# Antibody substitutions against a DUF6314 domain-containing protein

A tryptophan offers its broad indole ring at the binding site of this target, a DUF6314 domain-containing protein from Alphaproteobacteria. The site also includes hydrophobic strand residues and charged loops.

Target sequence: MSVLDRFEGRWALKRDIFDLDSNWTGKLVGEAVFRRVGDWLELNERGTLKFAGLQAMEATRRYLWTSRDGLIDVHFDDERFFHRFDPSLPVAEASHLCEADLYDVRYVFDDADHWRAEWRVVGPRKDYRMVSRHSR

Starting antibody Fv: VH: QVQLVQSGAEVKKPGASVKVSCKAFGYTLTKMTTHWVRQAPGQGLEWVGWIKNGNGNTNYAQKFQGRVTMTRDTSISTAYMELSRLRSDDTAVYYCARKMIYFLALDIWGQGTMVTVSS VL: DIQMTQSPSSVSASVGDRVTIACRASESVSNKLNWYQQRPGKAPQLLIYAASNLQSGVPSRFSGSGSGTDFTLTINSLQPEDFATYYCQQTKKNSFTFGGGTKLEIK

Backbone model:
Amino acid sequence: MSVLDRFEGRWALKRDIFDLDSNWTGKLVGEAVFRRVGDWLELNERGTLKFAGLQAMEATRRYLWTSRDGLIDVHFDDERFFHRFDPSLPVAEASHLCEADLYDVRYVFDDADHWRAEWRVVGPRKDYRMVSRHSR
Amino acid sequence: QVQLVQSGAEVKKPGASVKVSCKAFGYTLTKMTTHWVRQAPGQGLEWVGWIKNGNGNTNYAQKFQGRVTMTRDTSISTAYMELSRLRSDDTAVYYCARKMIYFLALDIWGQGTMVTVSS
Amino acid sequence: DIQMTQSPSSVSASVGDRVTIACRASESVSNKLNWYQQRPGKAPQLLIYAASNLQSGVPSRFSGSGSGTDFTLTINSLQPEDFATYYCQQTKKNSFTFGGGTKLEIK
């Protein structure tokens, strides 16, 4: 019934990170788990993040998703609004200004079991691109 | 092994300057950011600033703006912090530390350099 | 500047105890919160980054939780080497403020 239903469950997560400020490239391999918690669909990401020549790092992040009028609202783990996108589109775009940092995201839904989020983040201390690929 | 080795203790008069060095071992300095943090005797930690060793860009805490200069010499894998117009309340141990890639956290710390400012 | 308040300022505990240390920010820092351990006479060491991620080599008895303004460091089953001072640090914005510290002493 909800547009959130298609995301529920466990996804394999592969993320490519391109830090354009320092020219580091990194990869994360892990999982994204969407679980119902009250009125939220809680997204928990975890994985092993590796930049070439450096010791692997554990990385975790939590987001809270809700739906309204067929759109998805993404919130940070402290419930502050982040962005909204239309999951019915094959490609959905959103932007968020957080203090001086501009977050641009492009969601691409290849099929029910394969989708990605393509990020560009630009600010006084940030300049990176990130592609998060989800599959099951 | 990855480590940061700092220069030795300094004793200075008020109004003088001090320059602390921080030599990096086991990683490429120019690919990383160096932070400086100080700790007055018996007190907590206070962030001073950072330098991106690749391009020399810096960011300083407001209270040190105009008195601190962070530099590096990439040929000897060494970062520096210079603090000018010293006062007695600048007496502290000064640490250099390496920022993790991706996360703003300090994963490798130097041993610290005691700077004593006394009249 | 974002003020970081740690509590308690000190705590006495025995080997084997569970200890919880709190850190509160004056405004939301999201998950941008680190924990450091400093043993007497030593440089600080990173324990936890981004609120809940355990640094490599840190024992699993350490854990971090929280988001926004309220954060907790928990040490399960204290060991002799855990008696130290613990600092939180917000990394949302300059001046990347540390808490005042919590000294954990042997009872």

The prefixes H: and L: mark the antibody's heavy and light chains, and unprefixed residues, such as that tryptophan, W24, belong to the target. Numbering is sequential along each chain. All structures and binding effects are computed estimates, untested by experiment. Each round compares a variant with the parent, the best design so far.

## Round 1: H:K31N + H:K52H

Q: Is H:K31N + H:K52H an improvement over the parent?

A: No, it is a predicted step backward. In the parent, H:K31 rests against W24 and hydrogen-bonds to it through the backbone, while H:K52 forms a salt bridge with D21. The variant cannot be placed reliably. A mostly neutral histidine may forfeit that bridge, but the substitutions are not tested separately.

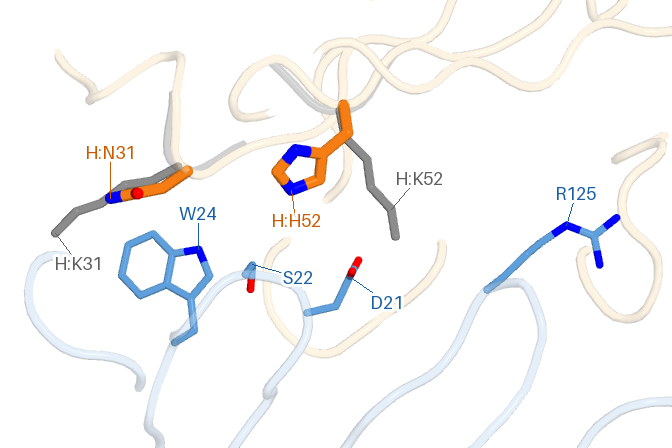
H:K31N + H:K52H overlaid on the parent's pose, with old side chains gray, new ones orange, and target residues D21, S22, W24 and R125 blue. The close-ups each come from a single predicted structure, whose polar contacts are dashed; the text counts only contacts that most of the models share.

## Round 2: H:N53R

Q: Is H:N53R better, worse or the same as the parent?

A: Worse, by prediction. H:N53, in CDR-H2, has no lasting contact with the target, and the variant's binding position is uncertain, so contacts do not explain the result. Extra positive charge beside H:K52 may be unfavorable in this parent.

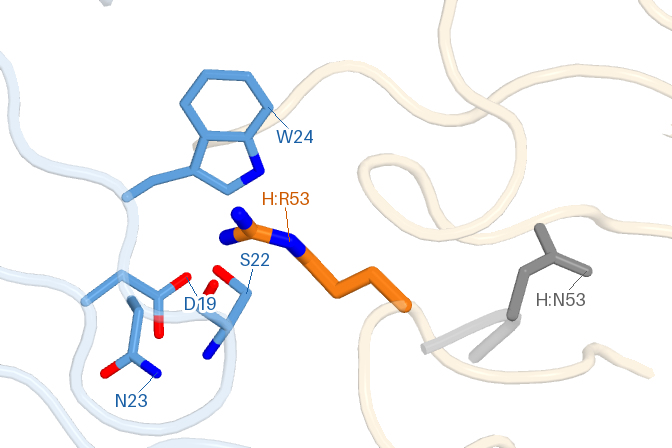
H:N53R overlaid on the parent's pose, with D19, S22, N23 and W24.

## Round 3: L:N31K

Q: Is it correct to say that L:N31K outperforms the parent?

A: Incorrect; it is predicted to underperform. L:N31, in CDR-L1, lies against R61 and hydrogen-bonds to it. The variant yields no dependable complex, plausibly because lysine replaces a neutral polar partner with a charge that repels the arginine.

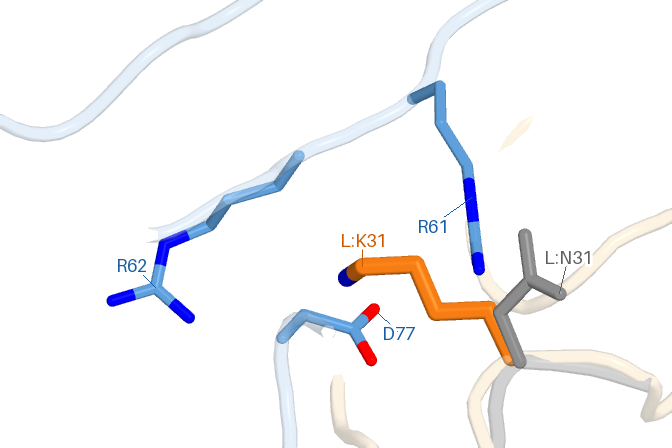
L:N31K overlaid on the parent's pose, with R61, R62 and D77.

## Round 4: H:M32F

Q: Does H:M32F undermine what the parent already does well?

A: No, it builds on it, with better predicted binding. Methionine at this CDR-H1 position touches W24, and phenylalanine keeps that contact while also reaching L54. A flat, rigid ring probably fills this hydrophobic space better than a flexible chain. Elsewhere, L:K93 gains a salt bridge with E99. This variant becomes the parent.

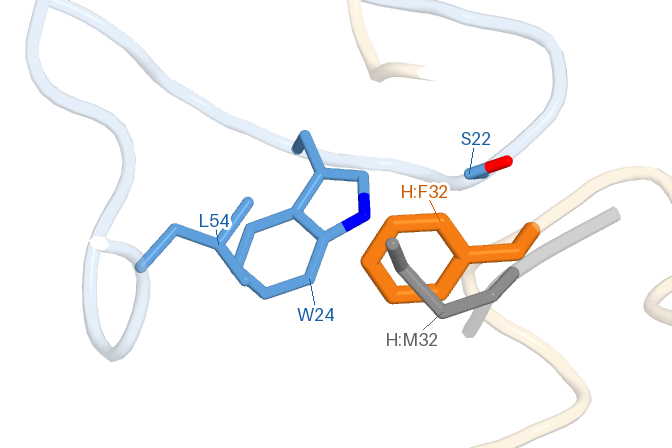
H:M32F with S22, W24 and L54.

## Round 5: H:R98F + L:N94W

Q: Is H:R98F + L:N94W an improvement over the parent?

A: No, it is a large predicted step backward. L:N94, in CDR-L3, sits against R125 and hydrogen-bonds to it, whereas H:R98, in CDR-H3, has no stable target contact. The variant's placement is unreliable. Tryptophan may crowd R125, or losing H:R98 may disturb the base of its loop.

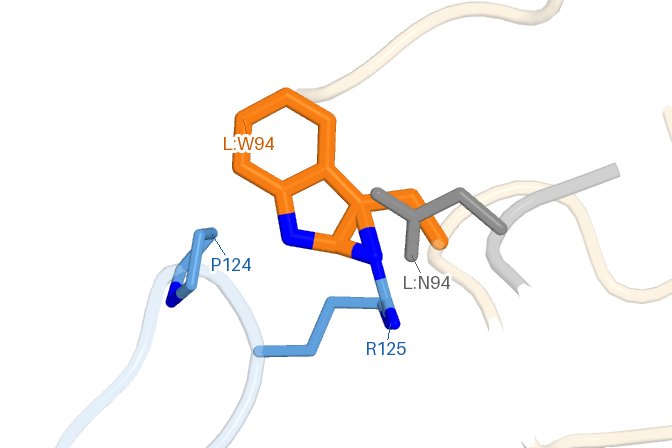
L:N94W with P124 and R125.

## Round 6: H:N53R + H:L104G

Q: Is H:N53R + H:L104G better, worse or the same as the parent?

A: Far worse, by prediction. H:N53 has no steady partner on the target, and H:L104 only grazes R125 and K126, so direct contacts explain little. No clear binding mode emerges for the variant. Glycine might loosen CDR-H3, adding to any cost of the arginine.

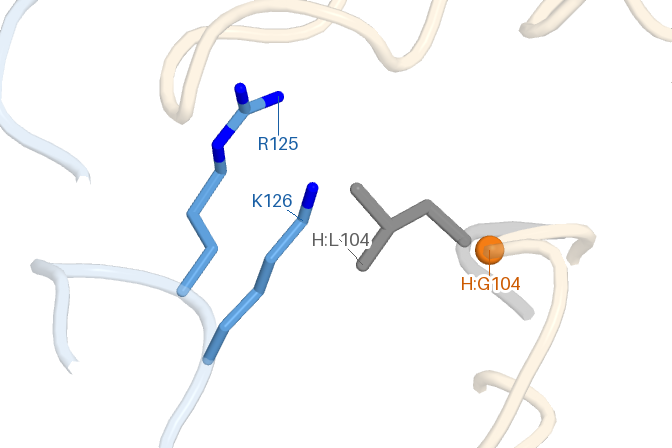
H:L104G overlaid on the parent's pose, with R125 and K126.

## Round 7: H:F103R + L:F96S

Q: Is it correct to say that H:F103R + L:F96S outperforms the parent?

A: Incorrect; it is predicted to underperform badly. H:F103 covers the hydrophobic L49 and A59, and L:F96 leans on R125. With both rings gone, the antibody has no convincing placement. Burying a charge on a nonpolar patch is probably costly, though the small serine may share the blame.

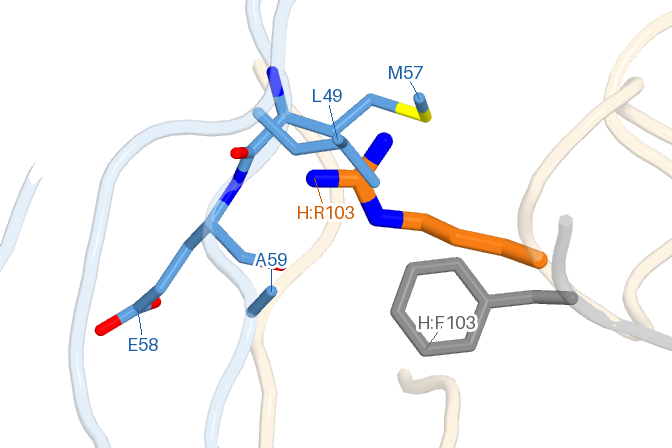
H:F103R overlaid on the parent's pose, with L49, M57, E58 and A59.

## Round 8: H:Y102I + L:K92E

Q: Does H:Y102I + L:K92E undermine what the parent already does well?

A: Yes, it severely undermines predicted binding. H:Y102 nestles among I17, L49 and F51, while L:K92 sits near the like-charged R80 and makes a backbone hydrogen bond to R125. The variant's contacts cannot be assigned. Glutamate should suit R80, which casts suspicion on the lost tyrosine ring, but neither change is isolated.

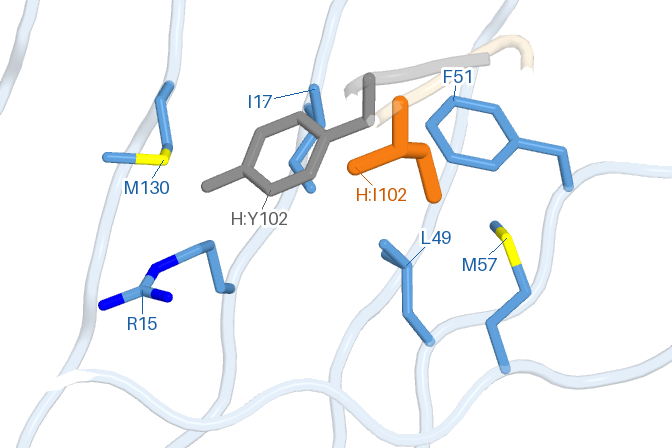
H:Y102I overlaid on the parent's pose, with I17, L49, F51 and their neighbors.

## Round 9: H:K31Q

Q: Is H:K31Q an improvement over the parent?

A: No, it is predicted to be on par. H:K31 makes backbone hydrogen bonds to S22 and W24 and lies against the tryptophan, whereas glutamine only brushes both. The bridge from L:K93 to E99 also disappears. These contacts appear to contribute little here, and the parent keeps its lysine.

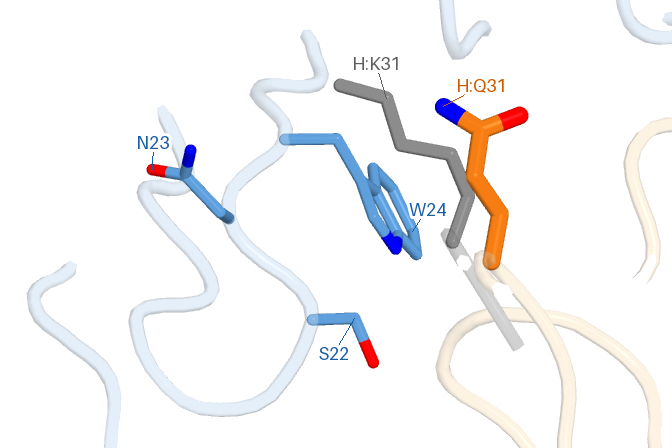
H:K31Q with S22, N23 and W24.

## Round 10: H:F103M

Q: Is H:F103M better, worse or the same as the parent?

A: Far worse in predicted binding. The parent's ring presses against L49 and A59, and with methionine the complex is no longer well defined. Since methionine is also nonpolar, hydrophobicity alone seems insufficient: this patch probably needs the ring's breadth and rigidity.

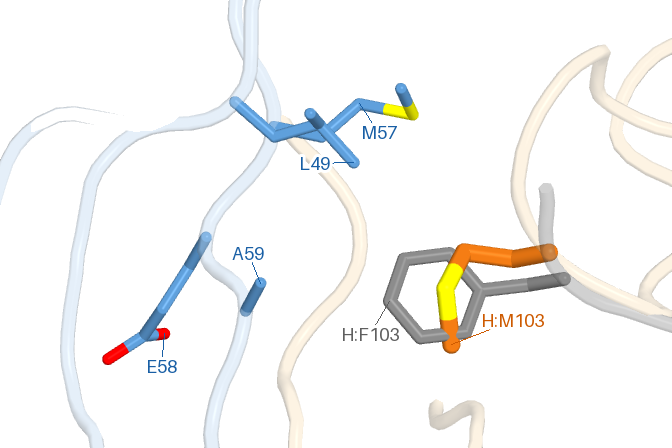
H:F103M overlaid on the parent's pose, with L49, M57, E58 and A59.

## Round 11: H:F32Y + L:K92G

Q: Is it correct to say that H:F32Y + L:K92G outperforms the parent?

A: Incorrect; it is predicted to fall far behind. H:F32 contacts W24 and L54, and the backbone of L:K92 hydrogen-bonds to R125. The variant has no trustworthy bound structure. Tyrosine could push a hydroxyl into nonpolar surroundings, glycine could unsettle CDR-L3, or both.

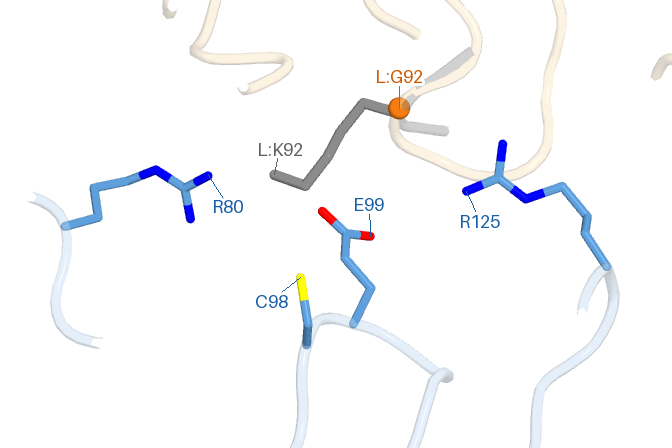
L:K92G overlaid on the parent's pose, with R80, C98, E99 and R125.

## Round 12: L:S30D

Q: Does L:S30D undermine what the parent already does well?

A: Yes, predicted binding suffers greatly. L:S30, in CDR-L1, lightly touches R61, F76, D77 and D78. Although the variant cannot be positioned with confidence, a reasonable inference is that repulsion from D77 and D78 outweighs any attraction to R61.

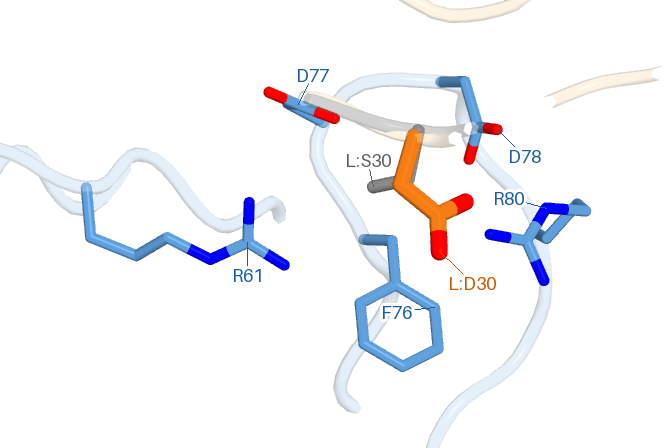
L:S30D overlaid on the parent's pose, with R61, F76, D77, D78 and R80.

## Round 13: H:R98F + L:N53I

Q: Is H:R98F + L:N53I an improvement over the parent?

A: No, it is a major predicted setback. L:N53, in CDR-L2, hydrogen-bonds to both the backbone and side chain of T60, which an isoleucine side chain cannot do. The variant's binding mode is uncertain. H:R98 lacks a steady target contact, but both variants replacing it fare poorly, so it may matter too.

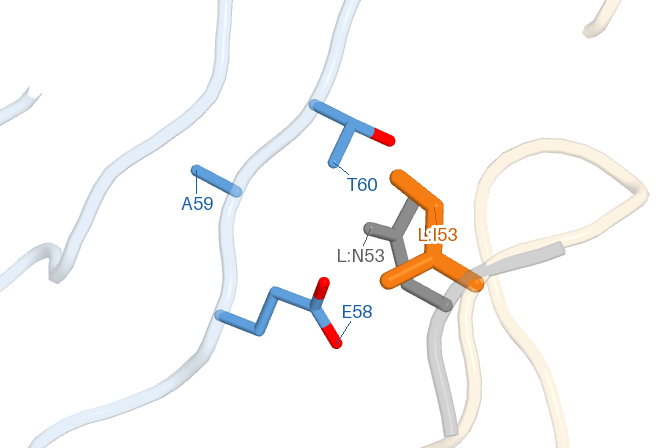
L:N53I with E58, A59 and T60.

## Round 14: H:N53R + H:K99E

Q: Is H:N53R + H:K99E better, worse or the same as the parent?

A: Far better, by prediction, and it becomes the parent. Where asparagine has no stable contact, H:R53 forms salt bridges with D19 and D21 and lies against D21 and S22. H:K31 gains a hydrogen bond to the S22 backbone, and H:K52 settles against R125 as L:F96 loses that contact.

Neither H:K99 nor H:E99 steadily touches the target, yet H:N53R loses in both rounds without the glutamate. Reversing this CDR-H3 charge may offset the added positive charge or reposition the loops. H:K99E is never tested alone, so the credit goes to the pair.

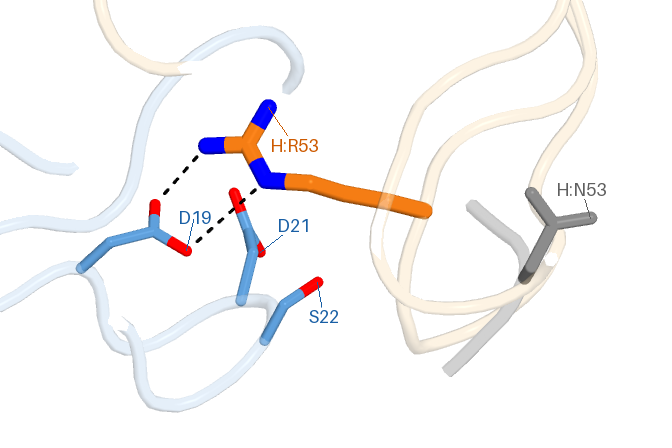
H:N53R with D19, D21 and S22.

## Round 15: H:K31S + H:Y102R

Q: Is it correct to say that H:K31S + H:Y102R outperforms the parent?

A: Incorrect; it is predicted to underperform by a wide margin. H:K31 engages S22 and W24 through hydrogen bonds and packing, and H:Y102 fits against I17, L49 and F51. The variant gives no reliable complex. Since H:K31Q is tolerated in an earlier parent, arginine on the hydrophobic patch is the likelier cause.

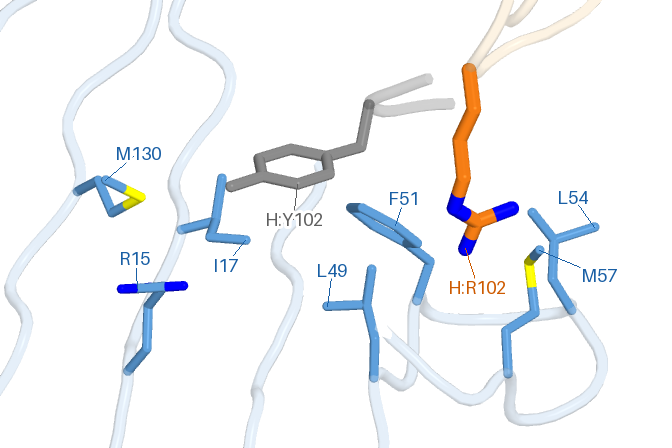
H:Y102R with I17, L49, F51 and their neighbors.

## The final design

The best design carries H:M32F + H:N53R + H:K99E. It is predicted to bind far better than the start, and its interface is modeled with confidence.

Final sequence: VH: QVQLVQSGAEVKKPGASVKVSCKAFGYTLTKFTTHWVRQAPGQGLEWVGWIKRGNGNTNYAQKFQGRVTMTRDTSISTAYMELSRLRSDDTAVYYCAREMIYFLALDIWGQGTMVTVSS VL: DIQMTQSPSSVSASVGDRVTIACRASESVSNKLNWYQQRPGKAPQLLIYAASNLQSGVPSRFSGSGSGTDFTLTINSLQPEDFATYYCQQTKKNSFTFGGGTKLEIK

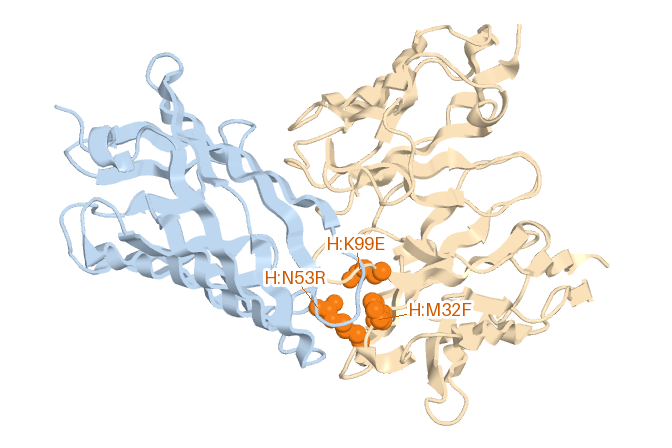
The final complex, with the target pale blue, the antibody pale orange and the side chains of H:M32F + H:N53R + H:K99E as orange spheres.

## What this target wants from a binder

The predictions favor aromatic rings on the hydrophobic surface: H:F32 against W24 and L54, H:F103 against M57 and A59 in the final model, and H:Y102 against I17, L49 and F51. Single substitutions support both phenylalanines, while the tyrosine's evidence comes from pairs. The nonpolar H:M100 and H:I101, never varied, complete this core.

At the edges, the models favor positive side chains facing D19 and D21, supplied by H:K52 and H:R53, with the arginine favored only alongside H:E99. The light chain is best served by small, neutral polar residues: L:S30 and L:N31 near R61, and probably L:N53 at T60 and L:N94 at R125. Glutamine can stand in for H:K31, at least before the addition of H:R53 and H:E99.

The predictions argue against replacing the core rings with aliphatic or charged side chains, putting lysine at L:N31 beside R61, or putting aspartate near D77 and D78. More tentatively, they discourage glycine at H:L104 or L:K92 and phenylalanine at H:R98, where loop shape may be at stake.